# Editing a minibinder against a Mesorhizobium lipid kinase family protein

An aspartate sits among the alanines and leucines of one target helix, placing a negative charge beside a nonpolar patch. The target is a diacylglycerol/lipid kinase family protein from an unclassified Mesorhizobium, possibly a single domain of it, and the binder is a 90-residue minibinder. All structures and outcomes here were computed with a structure prediction model, and real binding may differ.

Target sequence: MKVGVVLNPIAGGGRLKRHWPEVSASLKKHFGGYELRETQAEGDAERLALDLAASGFDLVIAAGGDGTASETADGLLQA

Starting binder: MDEDIKKLLKKIKKAKKNDGKKLKLVIFPDQGPKAAMSRYYGFSVKELKKRVKKYKKILKENSENYSDEFIDFVKDIIKFMEKVIKEKEQ

Modelled complex:
């Protein structure tokens, strides 16, 4: 299973990034690895998700709020 | 441990168990008040209509390729985009 992550590093006021080591350990434990894509601006999650889906990823994780989630879903659906 | 992180870890573990799906979405819940999907107000009516048509076709023709959670989320996106179209055309 090929796993990609679209991460908004400022989600939850930084809580998601602060806890990223725990999330990363879980991803490695369950899937053996993953590829990380961090957003830098509004709209990035859509572009990154589209690239992941076009590159044969089986699972995409939107690590952010509902805006990041909707962008990620839009990207997956545009591929 | 943060409750939102616990929920994300549980969703990650559950996503491993979903067999036969080609593409899955796992979402980290935000602890603050849920933002509306307000980003769609920045889209033109033409783009919104194009996406609604495309997404409905995907749900009708390819839903077995996606998890139930993703399908439900897309249905919510479609409903919101249709609301924005109605508001902009009035």
């Amino acid at each position: 299973m090929k796993v990609g992550v679209v991460l908004n590093p400022i989600a939850g006021g930084g809580r998601l990034k602060r806890h990223w080591p725990e999330v990363s350990a879980s991803l490695k434990k369950h899937f053996g690895g993953y590829e990380l894509r961090e957003t830098q601006a509004e709209g990035d999650a859509e572009r990154l998700a589209l690239d992941l889906a076009a590159s044969g990823f089986d699972l995409v994780i939107a690590a952010g709020g509902d805006g990041t989630a909707s962008e990620t879903a839009d990207g997956l659906l545009q591929a | 441990m943060d409750e939102d992180i616990k929920k994300l870890l549980k969703k990650i573990k559950k996503a491993k168990k979903n067999d036969g799906k080609k593409l899955k979405l796992v979402i980290f819940p935000d602890q603050g008040p849920k933002a509306a999907m307000s980003r769609y107000y920045g889209f033109s009516v033409k783009e919104l209509k194009k996406r609604v048509k495309k997404y409905k076709k995907i749900l009708k023709e390819n839903s077995e390729n996606y998890s139930d959670e993703f399908i439900d989320f897309v249905k919510d996106i479609i409903k919101f985009m249709e609301k924005v179209i109605k508001e902009k055309e009035q």

In the starting model, that aspartate, target Asp74, met binder Arg39, Tyr40, Arg51 and Tyr55. The binder's first strand paired with the target strand around Val60, its first helix lay along target Val23, Leu27 and Phe31, and its fourth helix covered target Ala73, Leu76 and Leu77. Each design was made from the best design so far and compared with it. Edited positions always belong to the binder.

## Asp2→Asn/Leu23→Phe

Asp2→Asn/Leu23→Phe ranked worse than the start. Near the binder's N terminus, Asp2 had formed a salt bridge with target Arg15, which neutral asparagine could not keep. In the loop before the first strand, Phe23 retained leucine's contact with target Leu76, reached Ala53 and added a backbone hydrogen bond to Asp58. The lost charge may have outweighed these gains, although the edits were not separated.

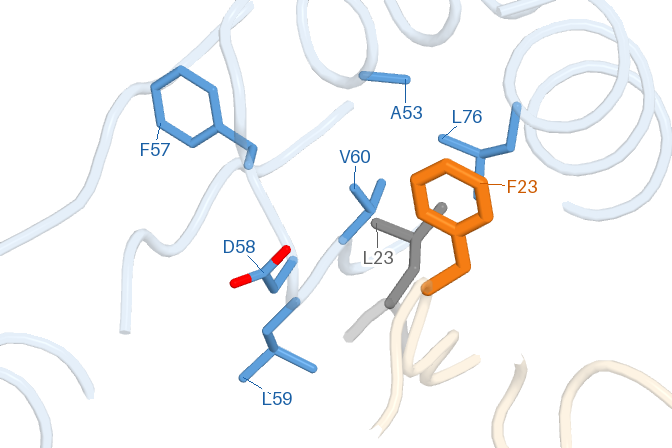
Leu23→Phe with target Ala53, Asp58 and Leu76, showing the old side chain in gray, the new one in orange and target residues in blue. The close-ups each come from a single predicted structure, whose polar contacts are dashed; a bond that most other predictions lack is treated as absent in the text.

## Gly20→Pro/Ile27→Pro

With Gly20→Pro/Ile27→Pro, predicted binding was stronger. In a loop, Pro20 grazed target Asp58, where glycine had made no stable contact. On the first strand, Pro27 lay against target Ala69 as isoleucine had, and neighboring binder Phe28 gained a backbone hydrogen bond to target Gly64. Proline restricts the backbone, so either edit may have steadied the segment that pairs with the target. Both were carried forward.

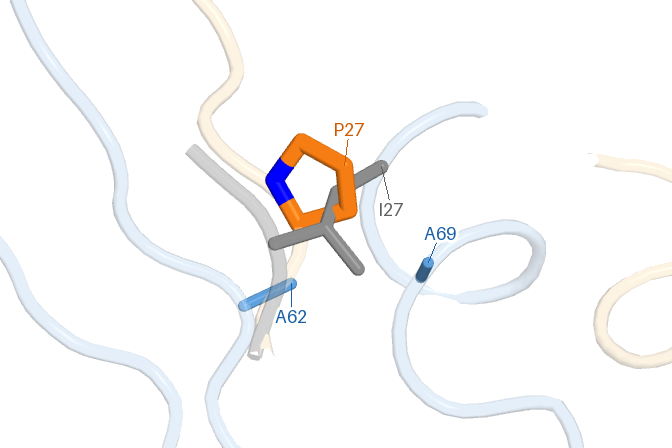
Ile27→Pro with target Ala62 and Ala69.

## Lys24→Pro/Ala36→Pro

Lys24→Pro/Ala36→Pro came out far behind in the prediction. On the first strand, Lys24 had made backbone hydrogen bonds with target Asp58 and Val60. These disappeared with proline, which has no amide hydrogen to donate, and the binder shifted on the target. In the second helix, Pro36 exchanged alanine's backbone hydrogen bond to target Ser70 for contact with Asp66. Disrupted strand pairing was a likely contributor.

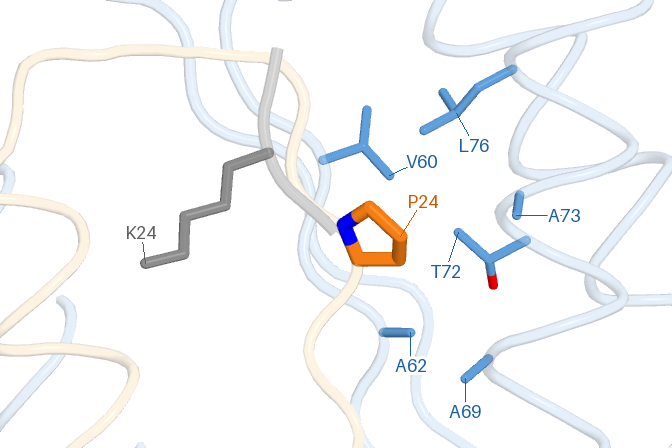
Lys24→Pro with target Val60, Ala62 and Leu76, the old binder superimposed on the new pose.

## Arg51→Lys/Lys54→Asn

The modelled interaction became much weaker with Arg51→Lys/Lys54→Asn, both in the third helix. Arg51 had bridged target Glu46 and Asp74, whereas lysine reached only Asp74. Asn54 lost lysine's marginal contact with target Leu77 and Gln78. Arginine's broad guanidinium group probably spans these carboxylates better than lysine's single amine.

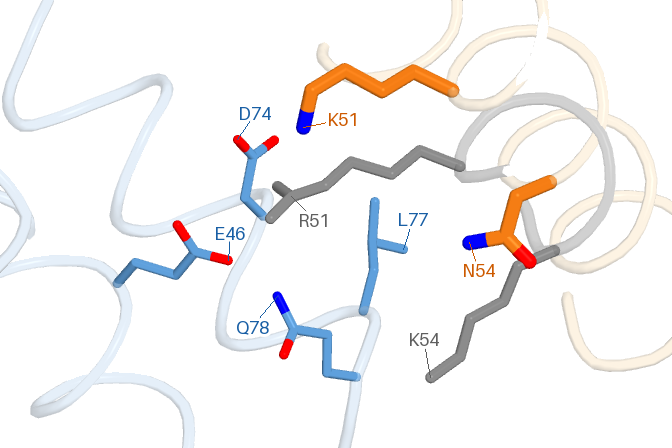
Arg51→Lys/Lys54→Asn with target Glu46, Asp74, Leu77 and Gln78.

## Lys16→Phe/Val26→Phe

Lys16→Phe/Val26→Phe was predicted to be very harmful. At position 16 of the first helix, phenylalanine gained contact with target His30 and Phe31. On the strand, however, Phe26 touched target Ile61 but lost valine's backbone hydrogen bonds to Val60 and Ala62, and binder Lys24 and Phe28 lost pairing as well. The bulky ring may have pushed the strands apart.

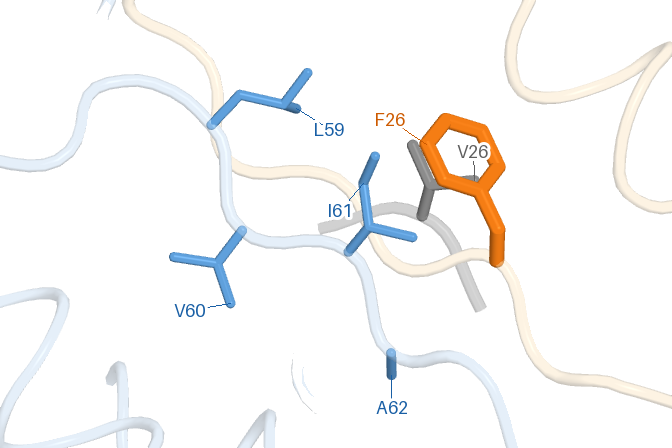
Val26→Phe with target Leu59, Val60, Ile61 and Ala62.

## Asp2→Glu/Tyr55→Phe

The design carrying Asp2→Glu/Tyr55→Phe ranked far worse. Near the N terminus, Glu2 reached target Arg15 and His19, while Asp2 had no stable contact in the best design so far. In the third helix, Phe55 stayed against target Asp74 and Leu77 but lacked the hydroxyl that had hydrogen-bonded to Asp74. Covering a carboxylate without offering it a partner may have been costly.

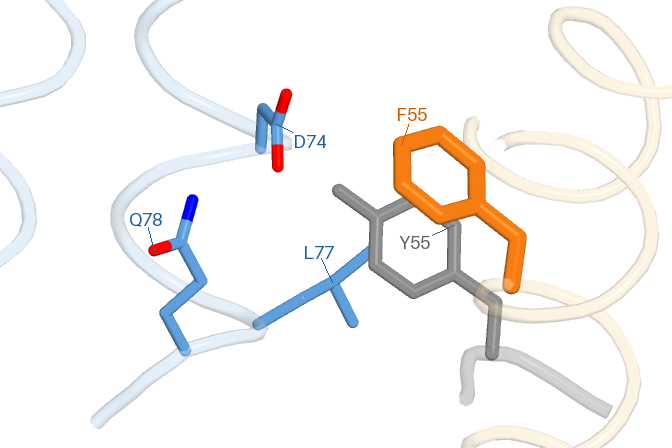
Tyr55→Phe with target Asp74, Leu77 and Gln78.

## Leu23→Pro/Arg39→Val

Predicted binding was much weaker for Leu23→Pro/Arg39→Val. In the second helix, Arg39 had formed salt bridges with target Glu46 and Asp74 and a hydrogen bond with Ser70. Short, uncharged valine touched only Gly67. In the loop, Pro23 kept target Leu76 but lost Asp58. Removing a positive charge from this acidic surface offered a plausible explanation.

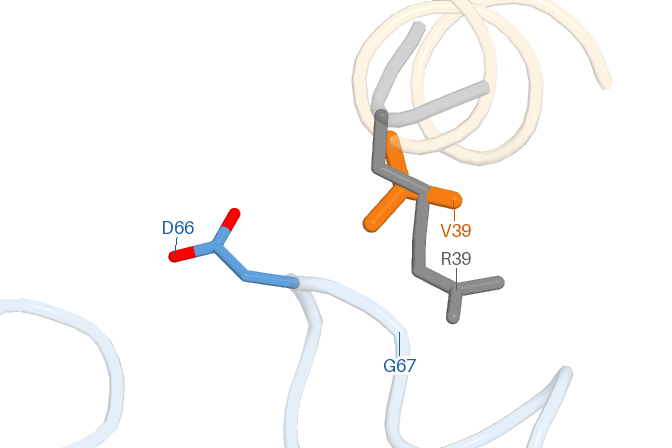
Arg39→Val with target Asp66 and Gly67, the old binder superimposed on the new pose.

## Leu8→Phe/Ala35→Glu/Met81→Lys

Leu8→Phe/Ala35→Glu/Met81→Lys came out ahead in the prediction. In the first helix, Phe8 extended leucine's contact with target Ile61 to Ala63. In the fourth helix, Lys81 formed a salt bridge with target Asp74, where methionine had made no lasting contact. Glu35, in the second helix, lost alanine's slight contact with target Gly67.

Fuller nonpolar packing and the added charge pair could each have helped, but no edit was isolated. All three were carried forward alongside the prolines.

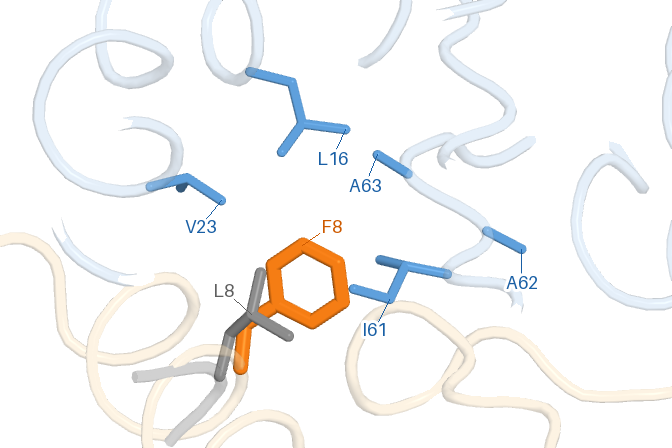
Leu8→Phe with target Leu16, Val23, Ile61 and Ala63.

## Phe28→Leu/Phe73→Leu

Phe28→Leu/Phe73→Leu made the modelled interaction much weaker. Just past the strand, Leu28 kept the backbone hydrogen bond to target Ala62 but lost phenylalanine's contact with Leu16. In the fourth helix, Phe73 had covered target Ala69, Ser70 and Ala73, while leucine reached only Ala69. These small target side chains probably leave room that a ring fills better.

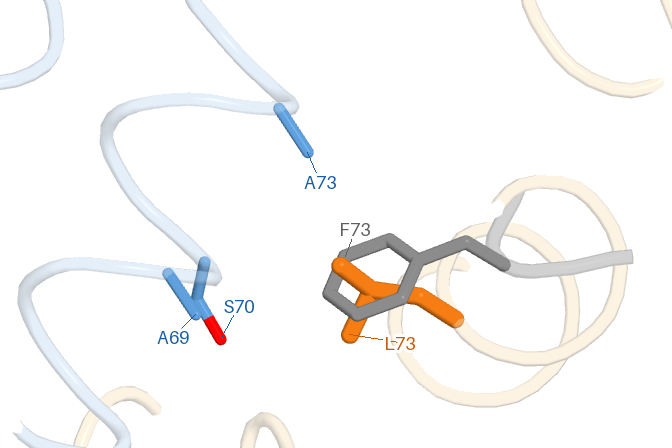
Phe73→Leu with target Ala69, Ser70 and Ala73.

## Ala15→Leu/Lys16→Arg

Ala15→Leu/Lys16→Arg, both in the first helix, ranked far worse. Leu15 met target Leu59 just as alanine had. Lys16 had by now settled against target His30 and Phe31, hydrogen-bonding to the His30 backbone, but arginine only brushed Met1. Although the charge was preserved, the larger side chains may have fitted this end of the helix poorly.

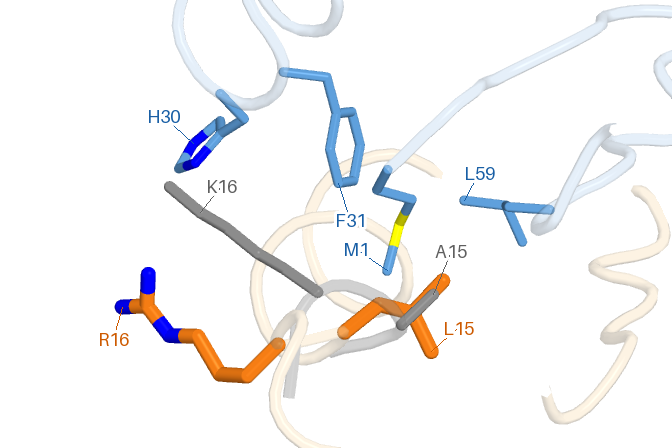
Ala15→Leu/Lys16→Arg with target Met1, His30, Phe31 and Leu59.

## Ala15→Val/Phe28→Leu

For Ala15→Val/Phe28→Leu, the prediction was very unfavorable. In the first helix, Val15 contacted target His30 and Phe31 instead of Leu59, and binder Ile12, Lys13 and Lys16 lost contacts, suggesting that the helix had moved. In the loop, Leu28 again lost target Leu16, and this time its backbone hydrogen bond switched from Ala62 to Gly64.

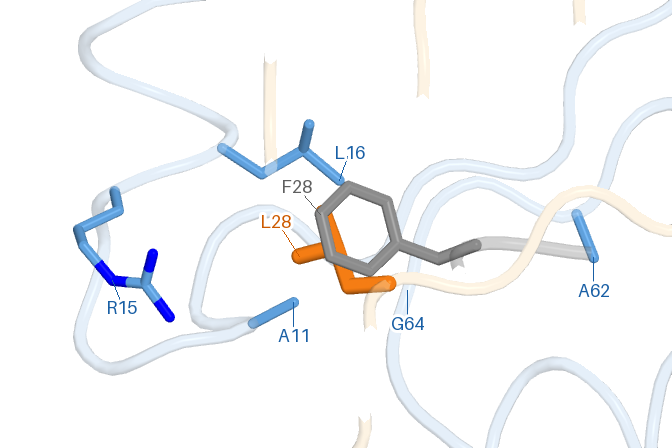
Phe28→Leu with target Leu16, Ala62 and Gly64.

## Pro27→Ile/Arg39→Tyr

Pro27→Ile/Arg39→Tyr was predicted to be harmful. Restoring isoleucine on the strand firmed up a contact with target Ala69 that had become marginal. In the second helix, Arg39 now formed salt bridges with target Glu42 and Glu71. Tyrosine gave these up, lying against Ser70 and Glu71 and hydrogen-bonding to Asp74. A neutral donor may have been a poor substitute for the charge, though losing the proline could also have mattered.

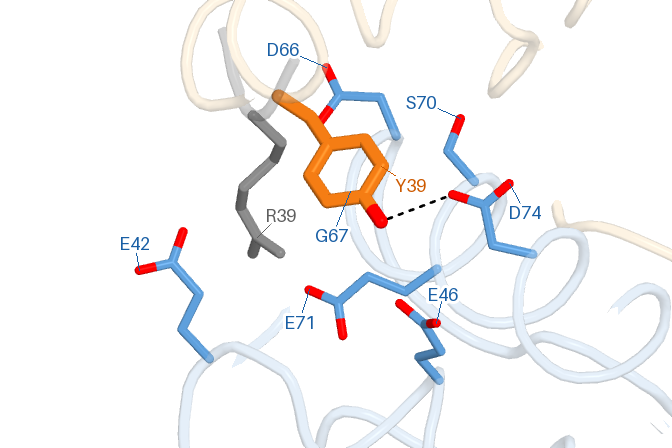
Arg39→Tyr with target Glu42, Ser70, Glu71 and Asp74.

## Leu23→Ser/Arg51→Lys

Leu23→Ser/Arg51→Lys fell far behind in the prediction. In the loop, small, polar Ser23 lost target Leu76 and only skimmed Asp58, while adjacent binder Lys24 lost its backbone pairing with Asp58. In the third helix, Lys51 replaced arginine's salt bridges to target Glu46 and Asp74 with faint contacts. As before, lysine appeared unable to hold both carboxylates.

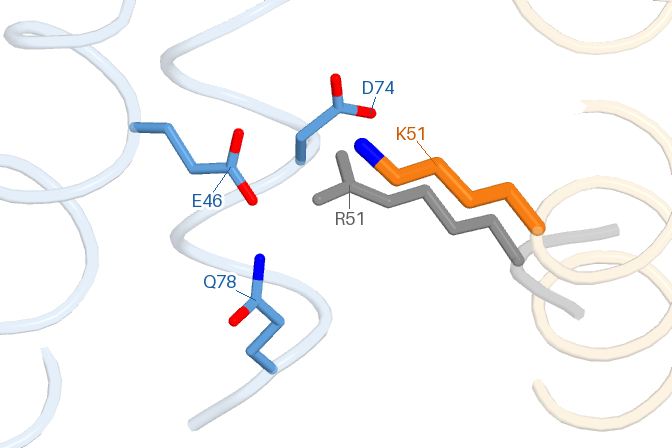
Arg51→Lys with target Glu46, Asp74 and Gln78.

## Pro20→Phe/Phe28→Met

With the loop edits Pro20→Phe/Phe28→Met, predicted binding was much weaker. Phe20 rested against target Met1, which proline had only grazed. Met28 kept phenylalanine's contact with target Leu16 and its backbone bond to Ala62, and added Gly64. Binder Lys24 and Arg39 lost some packing, but the contacts did not explain so large a decline.

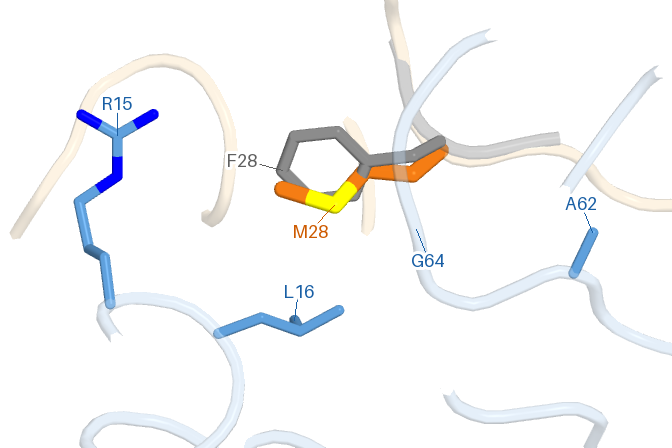
Phe28→Met with target Arg15, Leu16, Ala62 and Gly64.

## Val26→Ile/Arg39→Val/Phe70→Tyr

Val26→Ile/Arg39→Val/Phe70→Tyr ranked far worse. Ile26 preserved the strand pairing and added contact with target Leu59. In the fourth helix, Tyr70 kept phenylalanine's contacts with target Ala73, Leu76 and Leu77 and hydrogen-bonded to the Ala73 backbone. In the second helix, Val39 still touched target Glu71 but lost arginine's salt bridges and its hydrogen bond to the Asp66 backbone, making it the likeliest cause.

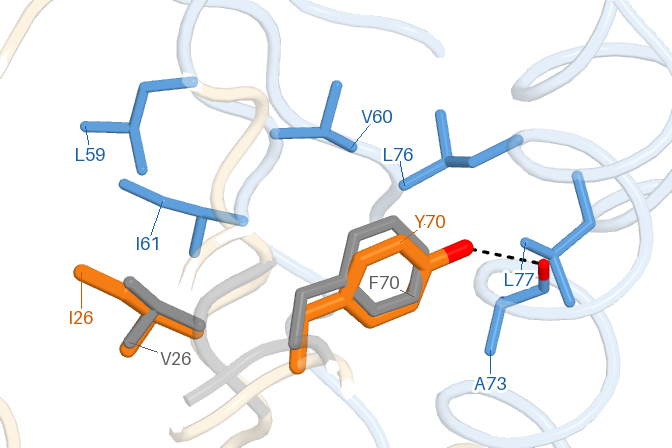
Val26→Ile/Phe70→Tyr with target Leu59, Ile61, Ala73, Leu76 and Leu77.

## Asp4→Asn/Tyr40→Phe

The modelled interaction weakened with Asp4→Asn/Tyr40→Phe. In the first helix, Asn4 lost aspartate's salt bridge to target Arg15 and made no stable contact. In the second helix, Phe40 remained against target Ser70 but could not hydrogen-bond to it. Each edit removed a polar interaction, so either could have been responsible.

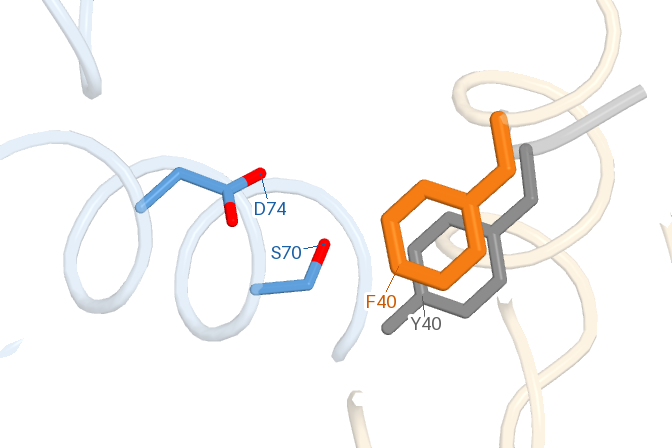
Tyr40→Phe with target Ser70 and Asp74.

## The best design overall

The best design combined Leu8→Phe/Gly20→Pro/Ile27→Pro/Ala35→Glu/Met81→Lys. It ranked far better than the start, and its interface was predicted with confidence.

Final binder: MDEDIKKFLKKIKKAKKNDPKKLKLVPFPDQGPKEAMSRYYGFSVKELKKRVKKYKKILKENSENYSDEFIDFVKDIIKFKEKVIKEKEQ

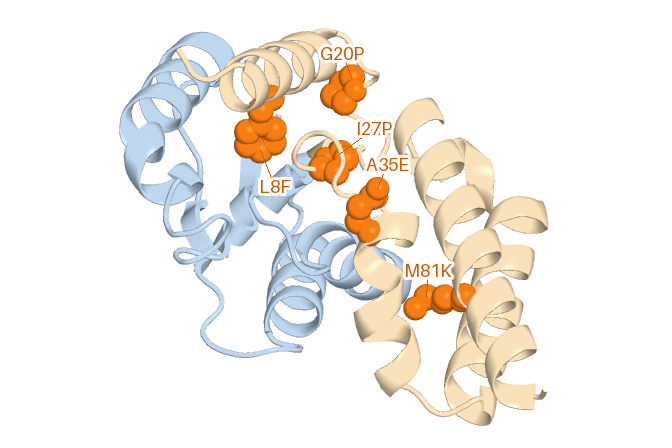
The whole final complex, with the target in pale blue, the binder in pale orange and side chains that differ from the start as orange spheres.

## What the predictions favor for this target

Because edits were always tested together, preferences at single positions are inferences. The predictions favored intact backbone pairing between binder Lys24, Val26 and Phe28 and the target segment from Asp58 to Ala62. Proline was accommodated at binder positions 20 and 27, but proline at 24 or a bulky ring at 26 accompanied broken pairing.

Against target Glu42, Glu46, Glu71 and Asp74, they favored long, positive side chains: arginine at binder positions 39 and 51, and possibly lysine at 81. Tyrosines at 55 and 40 supplied hydroxyls to target Asp74 and Ser70, and aspartates at 2 and 4 paired with target Arg15.

On the nonpolar surfaces, the favored binder residues were Phe8 and Ile12 against target Ile61, Phe28 against target Leu16, Leu23 against target Leu76, and Phe70 and Phe73 along the target helix from Ala69 to Leu77. Near target Leu59, His30 and Phe31, the predictions preferred a small alanine at binder position 15 followed by lysine. They argued against neutralizing the charge pairs, removing the tyrosine hydroxyls, replacing Arg51 with lysine, or shrinking the rings at 28 and 73.